Nanobody variants against a DUF1272 domain-containing protein from Burkholderiales

The binder covered a surface of the DUF1272 domain-containing protein formed by a histidine- and cysteine-bearing loop, an adjacent helix and a stretch nearer the C terminus. All structures and binding outcomes were computed, not measured, and may be mistaken.

Target sequence: MQLSPERNAMLELRPSCEHCAKPLPPHAADARICSYECTFCAACAEQLLQDVCPNCGGGFVPRPIRPARDWKNGNYLGNDPARTEPKYRPVDLAAHAGLVARLRNVPPQER

Starting nanobody (VHH): DVQLVESGGGLVQPGGSLRLSCAASESISNFDFMAWYRQGPGEQRELVAVIYKYAGSQYADSVKGRFTISRDNAKNMVYLLMSNLRPEDTAVYYCNRSTRGPWGQGTQVTVSS

Co-folded model of the target and the binder:
């Protein structure tokens, strides 16, 4: 069993969409994350998952950019690289539609 | 503004086959996914099949094993091959890149004896 507390303490930059496998390098403008760091491309998050995370029911936000250069304090991709191993867990969209229907009239902040 | 035009629907007997076509006005090679939806009489529009740029395809349970989605990037076409059709497959079929539209005219599939 491998444990890495430091990985759990920092935003994990996952290399691809967990639903459709689209590459999402650190500079990608279309990466979206939930509060548990599940990572999807904008097309999947918005159009297929309908802004509902399949793992928690929460919403998505744009993934922040980790800088490619050391602008301050050594906090950049050179010291803290993105993950290289894909996490591919395609969503059962039929099952997800039920969750979406239950949450459709619940604003994200009230979920 | 991509225009999507559905065709290939018709009247068919149970157990029959049809191939639906979705013609795009621009290159589909840049689309992250394309999907077929259907809407039966008095029903909500439902997802039938999705084909992804970087992954395979996904199907609704009710059509799995009977329908096949495919794409031809050179012709800017997406297809839905429907086999072993049943009366409950009767619907207007739509292709789209979005769950919210805009929707085209669709193509009517009617399965009856």
């Amino acid at each position: 069993m491998q444990l890495s507390p430091e990985r759990n303490a920092m935003l994990e930059l996952r290399p691809s969409c967990e639903h459709c496998a689209k590459p999402l390098p650190p500079h990608a403008a279309d990466a979206r994350i939930c509060s548990y760091e599940c990572t999807f491309c904008a097309a999947c998050a918005e159009q297929l998952l309908q802004d509902v995370c399949p793992n928690c029911g929460g919403g998505f936000v744009p993934r922040p950019i980790r800088p490619a250069r050391d602008w301050k304090n050594g906090n950049y991709l050179g010291n803290d690289p993105a993950r290289t191993e894909p996490k591919y867990r395609p969503v059962d969209l039929a099952a997800h539609a039920g969750l979406v229907a239950r949450l459709r009239n619940v604003p994200p902040q009230e979920r | 503004d991509v225009q999507l035009v559905e065709s290939g629907g018709g009247l068919v007997q149970p157990g029959g086959s049809l191939r639906l076509s979705c013609a795009a006005s621009e290159s589909i090679s840049n689309f992250d996914f394309m999907a077929w939806y259907r809407q039966g009489p008095g029903e909500q529009r439902e997802l039938v099949a999705v084909i992804y740029k970087y992954a395979g395809s996904q199907y609704a349970d009710s059509v799995k094993g009977r329908f096949t989605i495919s794409r031809d990037n050179a012709k800017n076409m997406v297809y839905l091959l429907m086999s072993n059709l049943r009366p409950e497959d009767t619907a207007v079929y739509y292709c789209n890149r979005s769950t919210r539209g805009p929707w085209g005219q669709g193509t009517q599939v009617t399965v009856s004896s």

Numbering is sequential along each chain, not by an antibody scheme, and residues are the binder's unless assigned to the target. Initially, Asp32 and Phe33 in CDR1 met the target helix at Ala43, Tyr52, Tyr54 and Ala55 in CDR2 lined the target loop from His19 to Pro23, and Ser98 and Thr99 in CDR3 hydrogen-bonded to target Gln47. Framework Leu47 rested against target Leu93. Each variant was compared with its parent, the best design up to that point.

The first variant, Asp32Glu with Ser98Met, scored above the starting design. Glu32 kept the aspartate's salt bridge to target Lys22 and contact with target Ala43, still near the like-charged target Asp30. Met98 replaced a hydrogen bond to target Gln47 with packing, and Ala55 lost contact with target Cys20. Either longer side chain may have fitted the surface better, and both were carried forward.

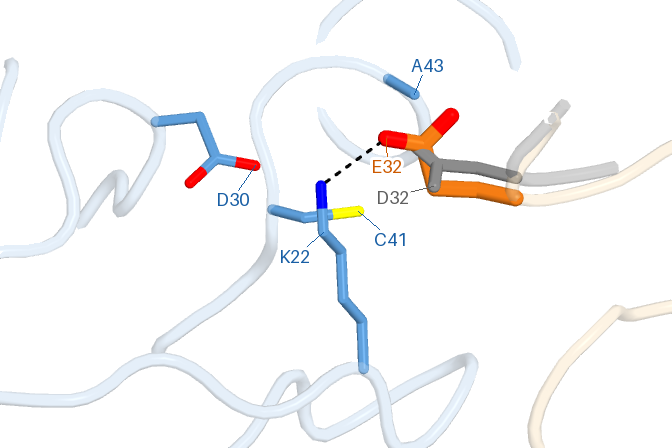
Asp32Glu beside target Lys22, Asp30 and Ala43, with the old side chain gray, the new one orange and target residues blue. Only one of the repeated predictions is pictured each time, with dashes for its possible hydrogen bonds; the text goes by what most predictions agree on, which may be fewer bonds.

Ala55Pro, Thr99Ile and Arg100Met together scored far below the parent and gave no reliable pose. In the parent, Ala55 touched target Tyr88, Thr99 packed against and hydrogen-bonded to target Gln47, and Arg100 formed a salt bridge with target Asp51. Methionine cannot supply that charge, and proline may have distorted CDR2.

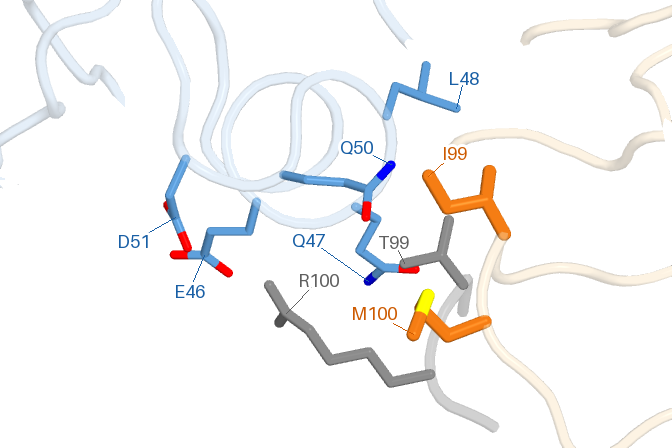
Thr99Ile and Arg100Met near target Gln47, Gln50 and Asp51.

With Tyr52Ser and Thr99His, binding was predicted to be much weaker, and the binder could not be placed confidently. Tyr52 had hydrogen-bonded to target His19 and packed against target His19, Cys20 and Leu48. Serine was probably too short to replace it, while histidine may have crowded target Gln47.

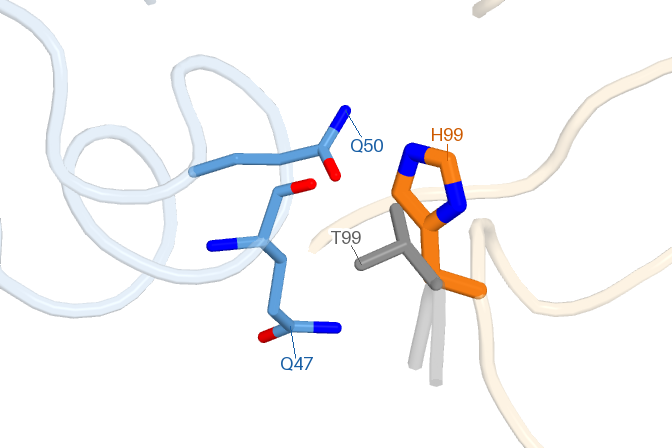
Thr99His beside target Gln47 and Gln50.

Glu32Lys plus Arg100Tyr was far inferior by the score. No dependable pose emerged, but the changes removed the binder's partners for both target Lys22 and target Asp51. Lys32 would also be expected to repel the target lysine that glutamate had attracted.

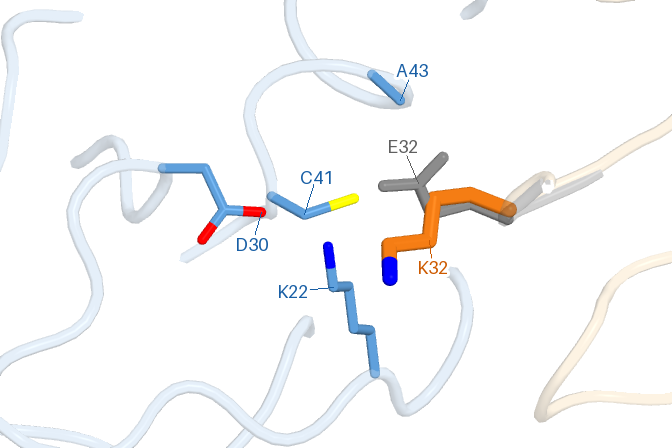
Glu32Lys, overlaid on the parent's pose, near target Lys22 and Asp30.

A variant combining Tyr54Phe, Arg97Tyr and Thr99Asp scored far lower, with its placement uncertain. Tyr54 had lain across target Ala21, Lys22 and Pro23, as phenylalanine plausibly could, and Arg97 had only grazed target Gln47. One possible cost was the negative charge of Asp99 close to the backbone of target Gln47.

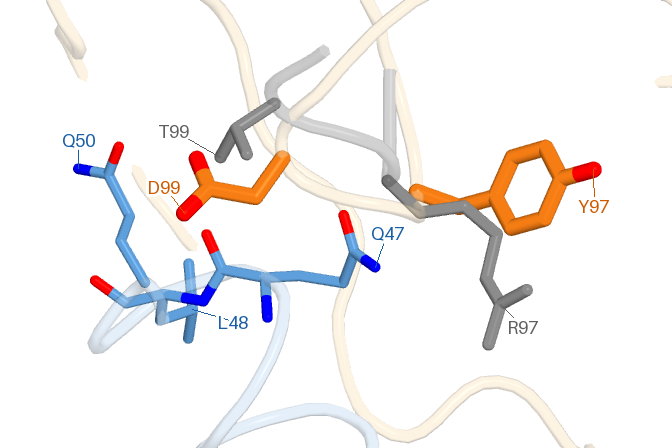
Thr99Asp and Arg97Tyr, overlaid on the parent's pose, near target Gln47, Leu48 and Gln50.

Asn30Ser, joined by the reversions Glu32Asp and Met98Ser, scored below the parent. Position 30 made no steady contact either way, Asp32 kept the salt bridge, and Ser98 again hydrogen-bonded to target Gln47. Arg100 gained a hydrogen bond to the backbone of target Glu46, but Ala55 stopped packing against target Tyr88, as did Gln58 against target Leu93, and the Thr99 backbone lost its bond to target Gln47. This again suggested a benefit from Glu32, Met98 or both.

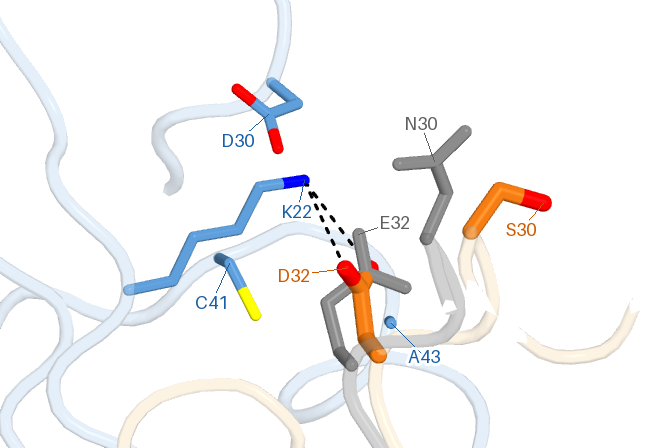
Glu32Asp and Asn30Ser with target Lys22, Asp30 and Ala43.

Tyr52Phe, Gln58Arg and Thr99Gly led to much weaker predicted binding and no trustworthy pose. Phenylalanine lacks the hydroxyl for bonding to target His19, and glycine has no side chain to set against target Gln47. Arginine may also have disrupted the hydrogen bond from Gln58 to the backbone of target Val91.

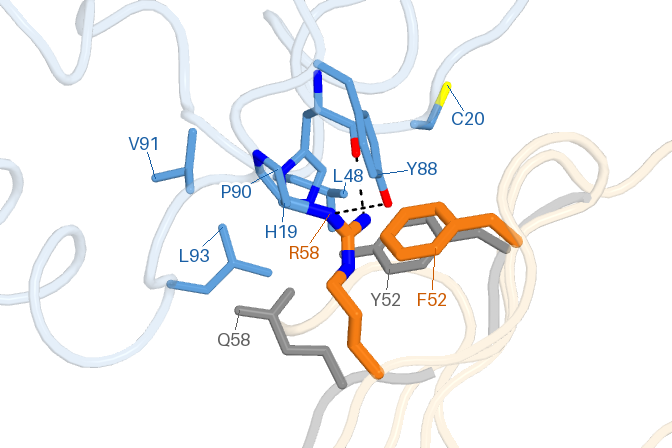
Tyr52Phe and Gln58Arg near target His19, Leu48, Val91 and Leu93.

Tyr54Trp, Ala55Ser and Gln58Ser together were superior by the score. Trp54 covered target Ala21, Lys22 and Pro23, as tyrosine had. Ser55 stayed against target Tyr88 and added a hydrogen bond to the backbone of target Cys20, whereas Ser58 gave up the contacts with target Val91 and Leu93. The broader ring or the new bond may have outweighed that loss. This variant became the parent.

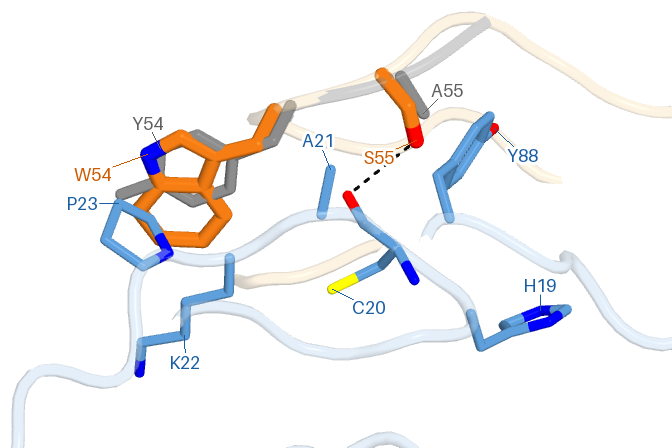
Tyr54Trp and Ala55Ser beside target Cys20, Ala21, Lys22, Pro23 and Tyr88.

Pairing Tyr52Val with Arg97Ile lowered the score sharply and left the pose unresolved. Because Arg97 had scarcely reached target Gln47, the likelier cause was valine's inability to span target His19, Cys20 and Leu48 as the tyrosine ring had.

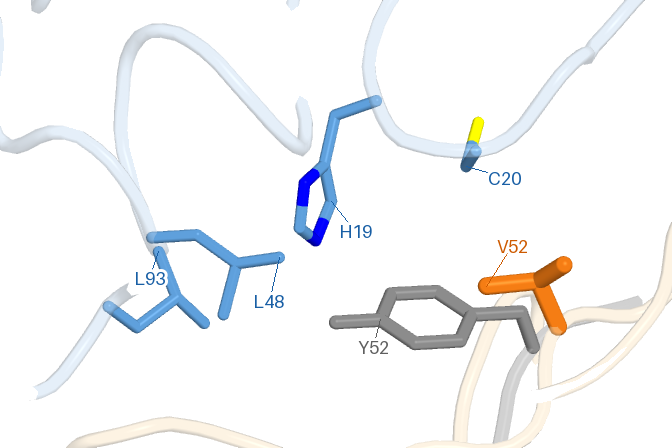
Tyr52Val near target His19, Cys20 and Leu48.

The variant carrying Phe33Ser, Ser55Tyr and Thr99Ser was predicted to bind far more weakly and had no reliable placement. Phe33 had packed against target Ala43, Gln47 and Leu48, a helical patch that serine could hardly cover. Tyrosine may also have been too large for the Ser55 site beside target Cys20.

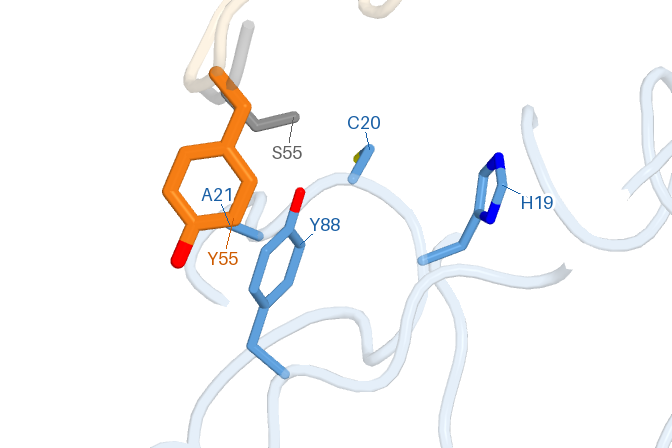
Ser55Tyr, overlaid on the parent's pose, near target Cys20 and Tyr88.

Glu32Gln, Phe33Thr and Tyr52Lys scored far below the parent, without a convincing pose. The changes removed the charge facing target Lys22 and both aromatic rings resting on target Leu48. Any of these losses could have contributed.

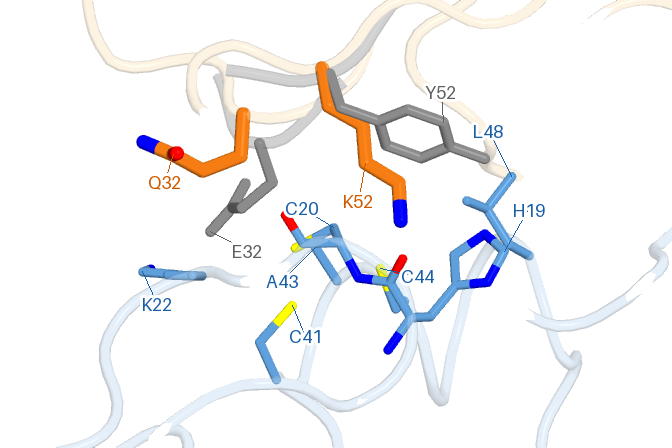
Tyr52Lys and Glu32Gln, overlaid on the parent's pose, near target His19, Lys22 and Leu48.

Phe33Leu with Ser55Asn was greatly inferior by the score, and its binding mode was uncertain. Leucine is hydrophobic but lacks the flat ring that had lain on the target helix. Asparagine is polar but may have been too long to reproduce serine's bond to target Cys20.

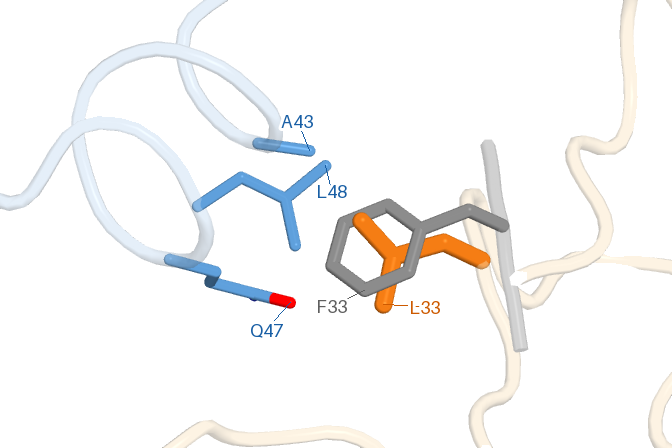
Phe33Leu beside target Ala43, Gln47 and Leu48.

Predicted binding for Met98Asn with Arg100Ile was much weaker. Asn98 still packed against target Gln47, but Ile100 lost the salt bridge to target Asp51 and made no lasting contact. Packing was also lost between Phe33 and target Ala43, and between Thr99 and target Gln47. The charge pair may have helped seat the binder on the helix, although its effect was not isolated.

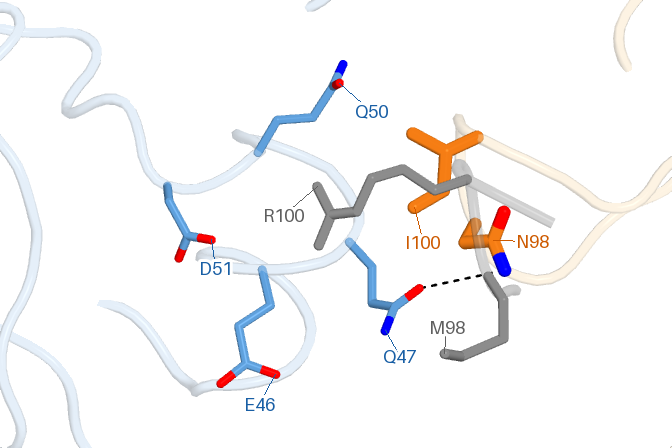
Arg100Ile and Met98Asn near target Gln47 and Asp51.

Combining Phe33Val and Ser55Trp gave a far lower score and no dependable pose. Valine offered less surface than phenylalanine to the target helix, while tryptophan removed the hydroxyl near target Cys20 and probably crowded the space beside target Tyr88.

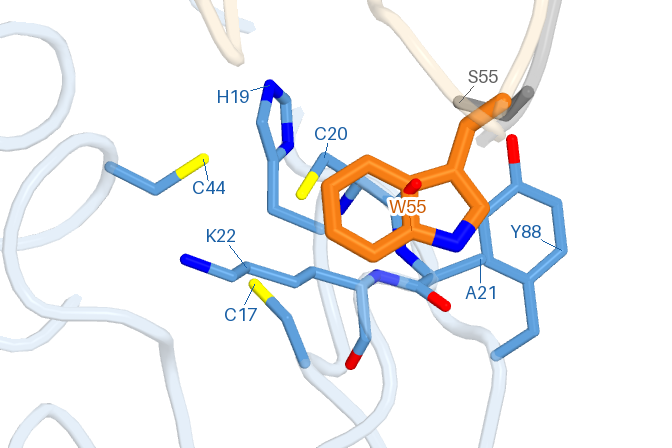
Ser55Trp, overlaid on the parent's pose, near target His19, Cys20 and Tyr88.

Arg97Tyr and Thr99Ser together scored below the parent. Tyr97 lost arginine's marginal contact with target Gln47. Ser99 still hydrogen-bonded to that residue's backbone, but lost both the packing and the bond from its own backbone, suggesting that threonine's methyl group had helped position CDR3.

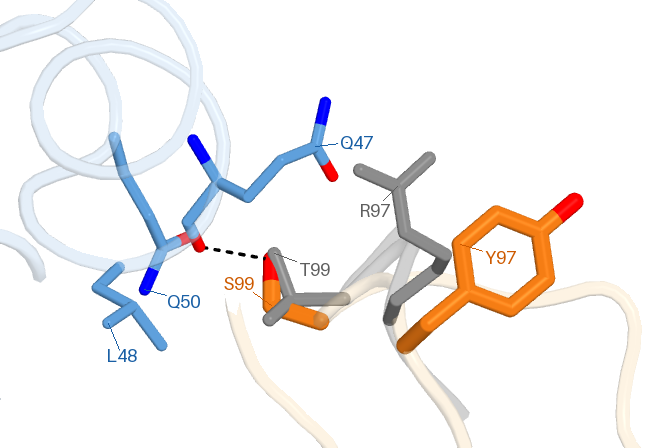
Thr99Ser and Arg97Tyr near target Gln47, Leu48 and Gln50.

The variant with Ser57Thr and Thr99Val was predicted to bind more tightly. Position 57 had no steady target contact before or after. Val99 gave up threonine's hydrogen bond to the backbone of target Gln47, but kept its own backbone bond and packing there and also reached target Gln50. A compact branched shape thus seemed more useful than the hydroxyl, though Thr57 may have helped indirectly. Both changes were retained.

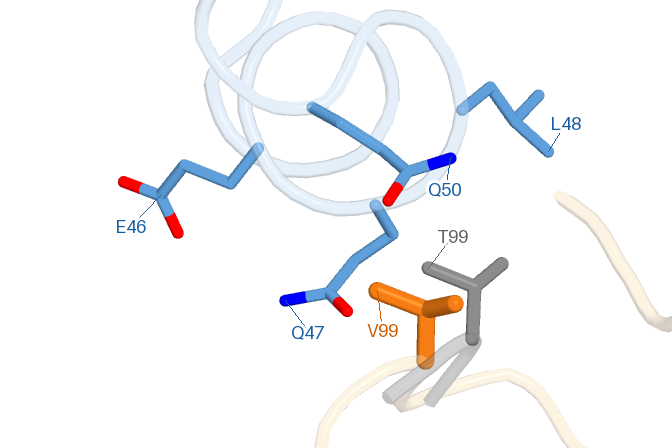
Thr99Val beside target Gln47 and Gln50.

Tyr52Met plus Val99Pro scored far below this parent and could not be positioned reliably. Methionine lacks the ring and hydroxyl that had engaged target His19. Proline has no backbone amide hydrogen and may have broken the bond from position 99 to target Gln47.

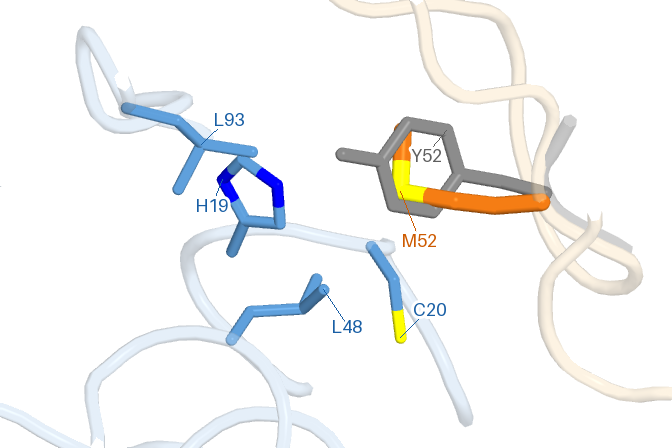
Tyr52Met near target His19, Cys20 and Leu48.

Trp54Tyr, Ser55Pro and Arg100Ile were together far inferior by the score, with no credible pose. In the parent, Trp54 covered target Cys20 through Pro23. Since tyrosine had been accommodated there earlier, more plausible causes were a constrained CDR2, loss of the Ser55 bond to target Cys20, or loss of the salt bridge to target Asp51.

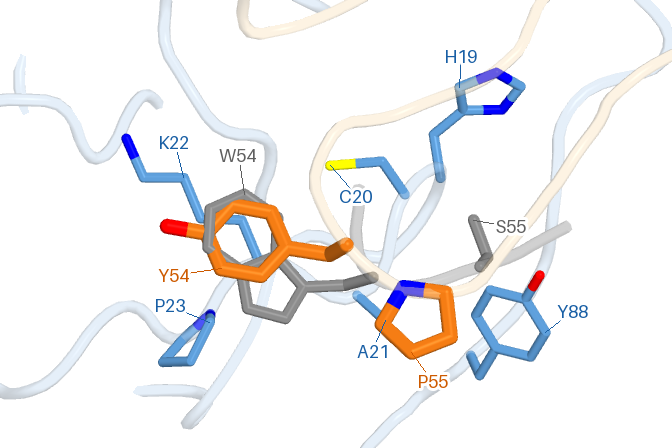
Trp54Tyr and Ser55Pro beside target Cys20, Pro23 and Tyr88.

The best design overall carried Asp32Glu, Tyr54Trp, Ala55Ser, Ser57Thr, Gln58Ser, Ser98Met and Thr99Val. It scored far above the starting design, and its interface was predicted with confidence.

Final sequence: DVQLVESGGGLVQPGGSLRLSCAASESISNFEFMAWYRQGPGEQRELVAVIYKWSGTSYADSVKGRFTISRDNAKNMVYLLMSNLRPEDTAVYYCNRMVRGPWGQGTQVTVSS

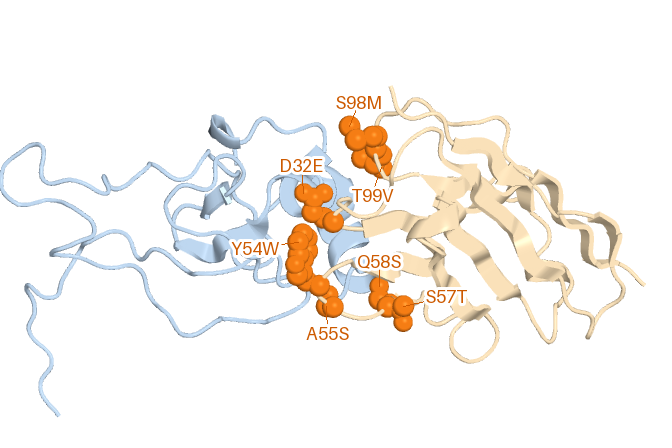
The whole final complex, with the target pale blue, the binder pale orange and side chains that differ from the start as orange spheres.

The predictions favored an aromatic core: Phe33 on the target helix, Tyr52 reaching target His19 and Leu48, and Trp54 across target Cys20 through Pro23. Complementary charges flanked it, with Glu32 facing target Lys22 and Arg100 facing target Asp51. The preferred design also had a small hydrogen-bonding residue, Ser55, by the backbone of target Cys20, and nonpolar Met98 and compact, branched Val99 against target Gln47. The contacts of Gln58 appeared dispensable.

Because changes always came in groups, these preferences remain inferences. Within that limit, the predictions argued against replacing Phe33 or Tyr52, removing or reversing either flanking charge, and placing proline or bulky side chains at binder positions 55 and 99.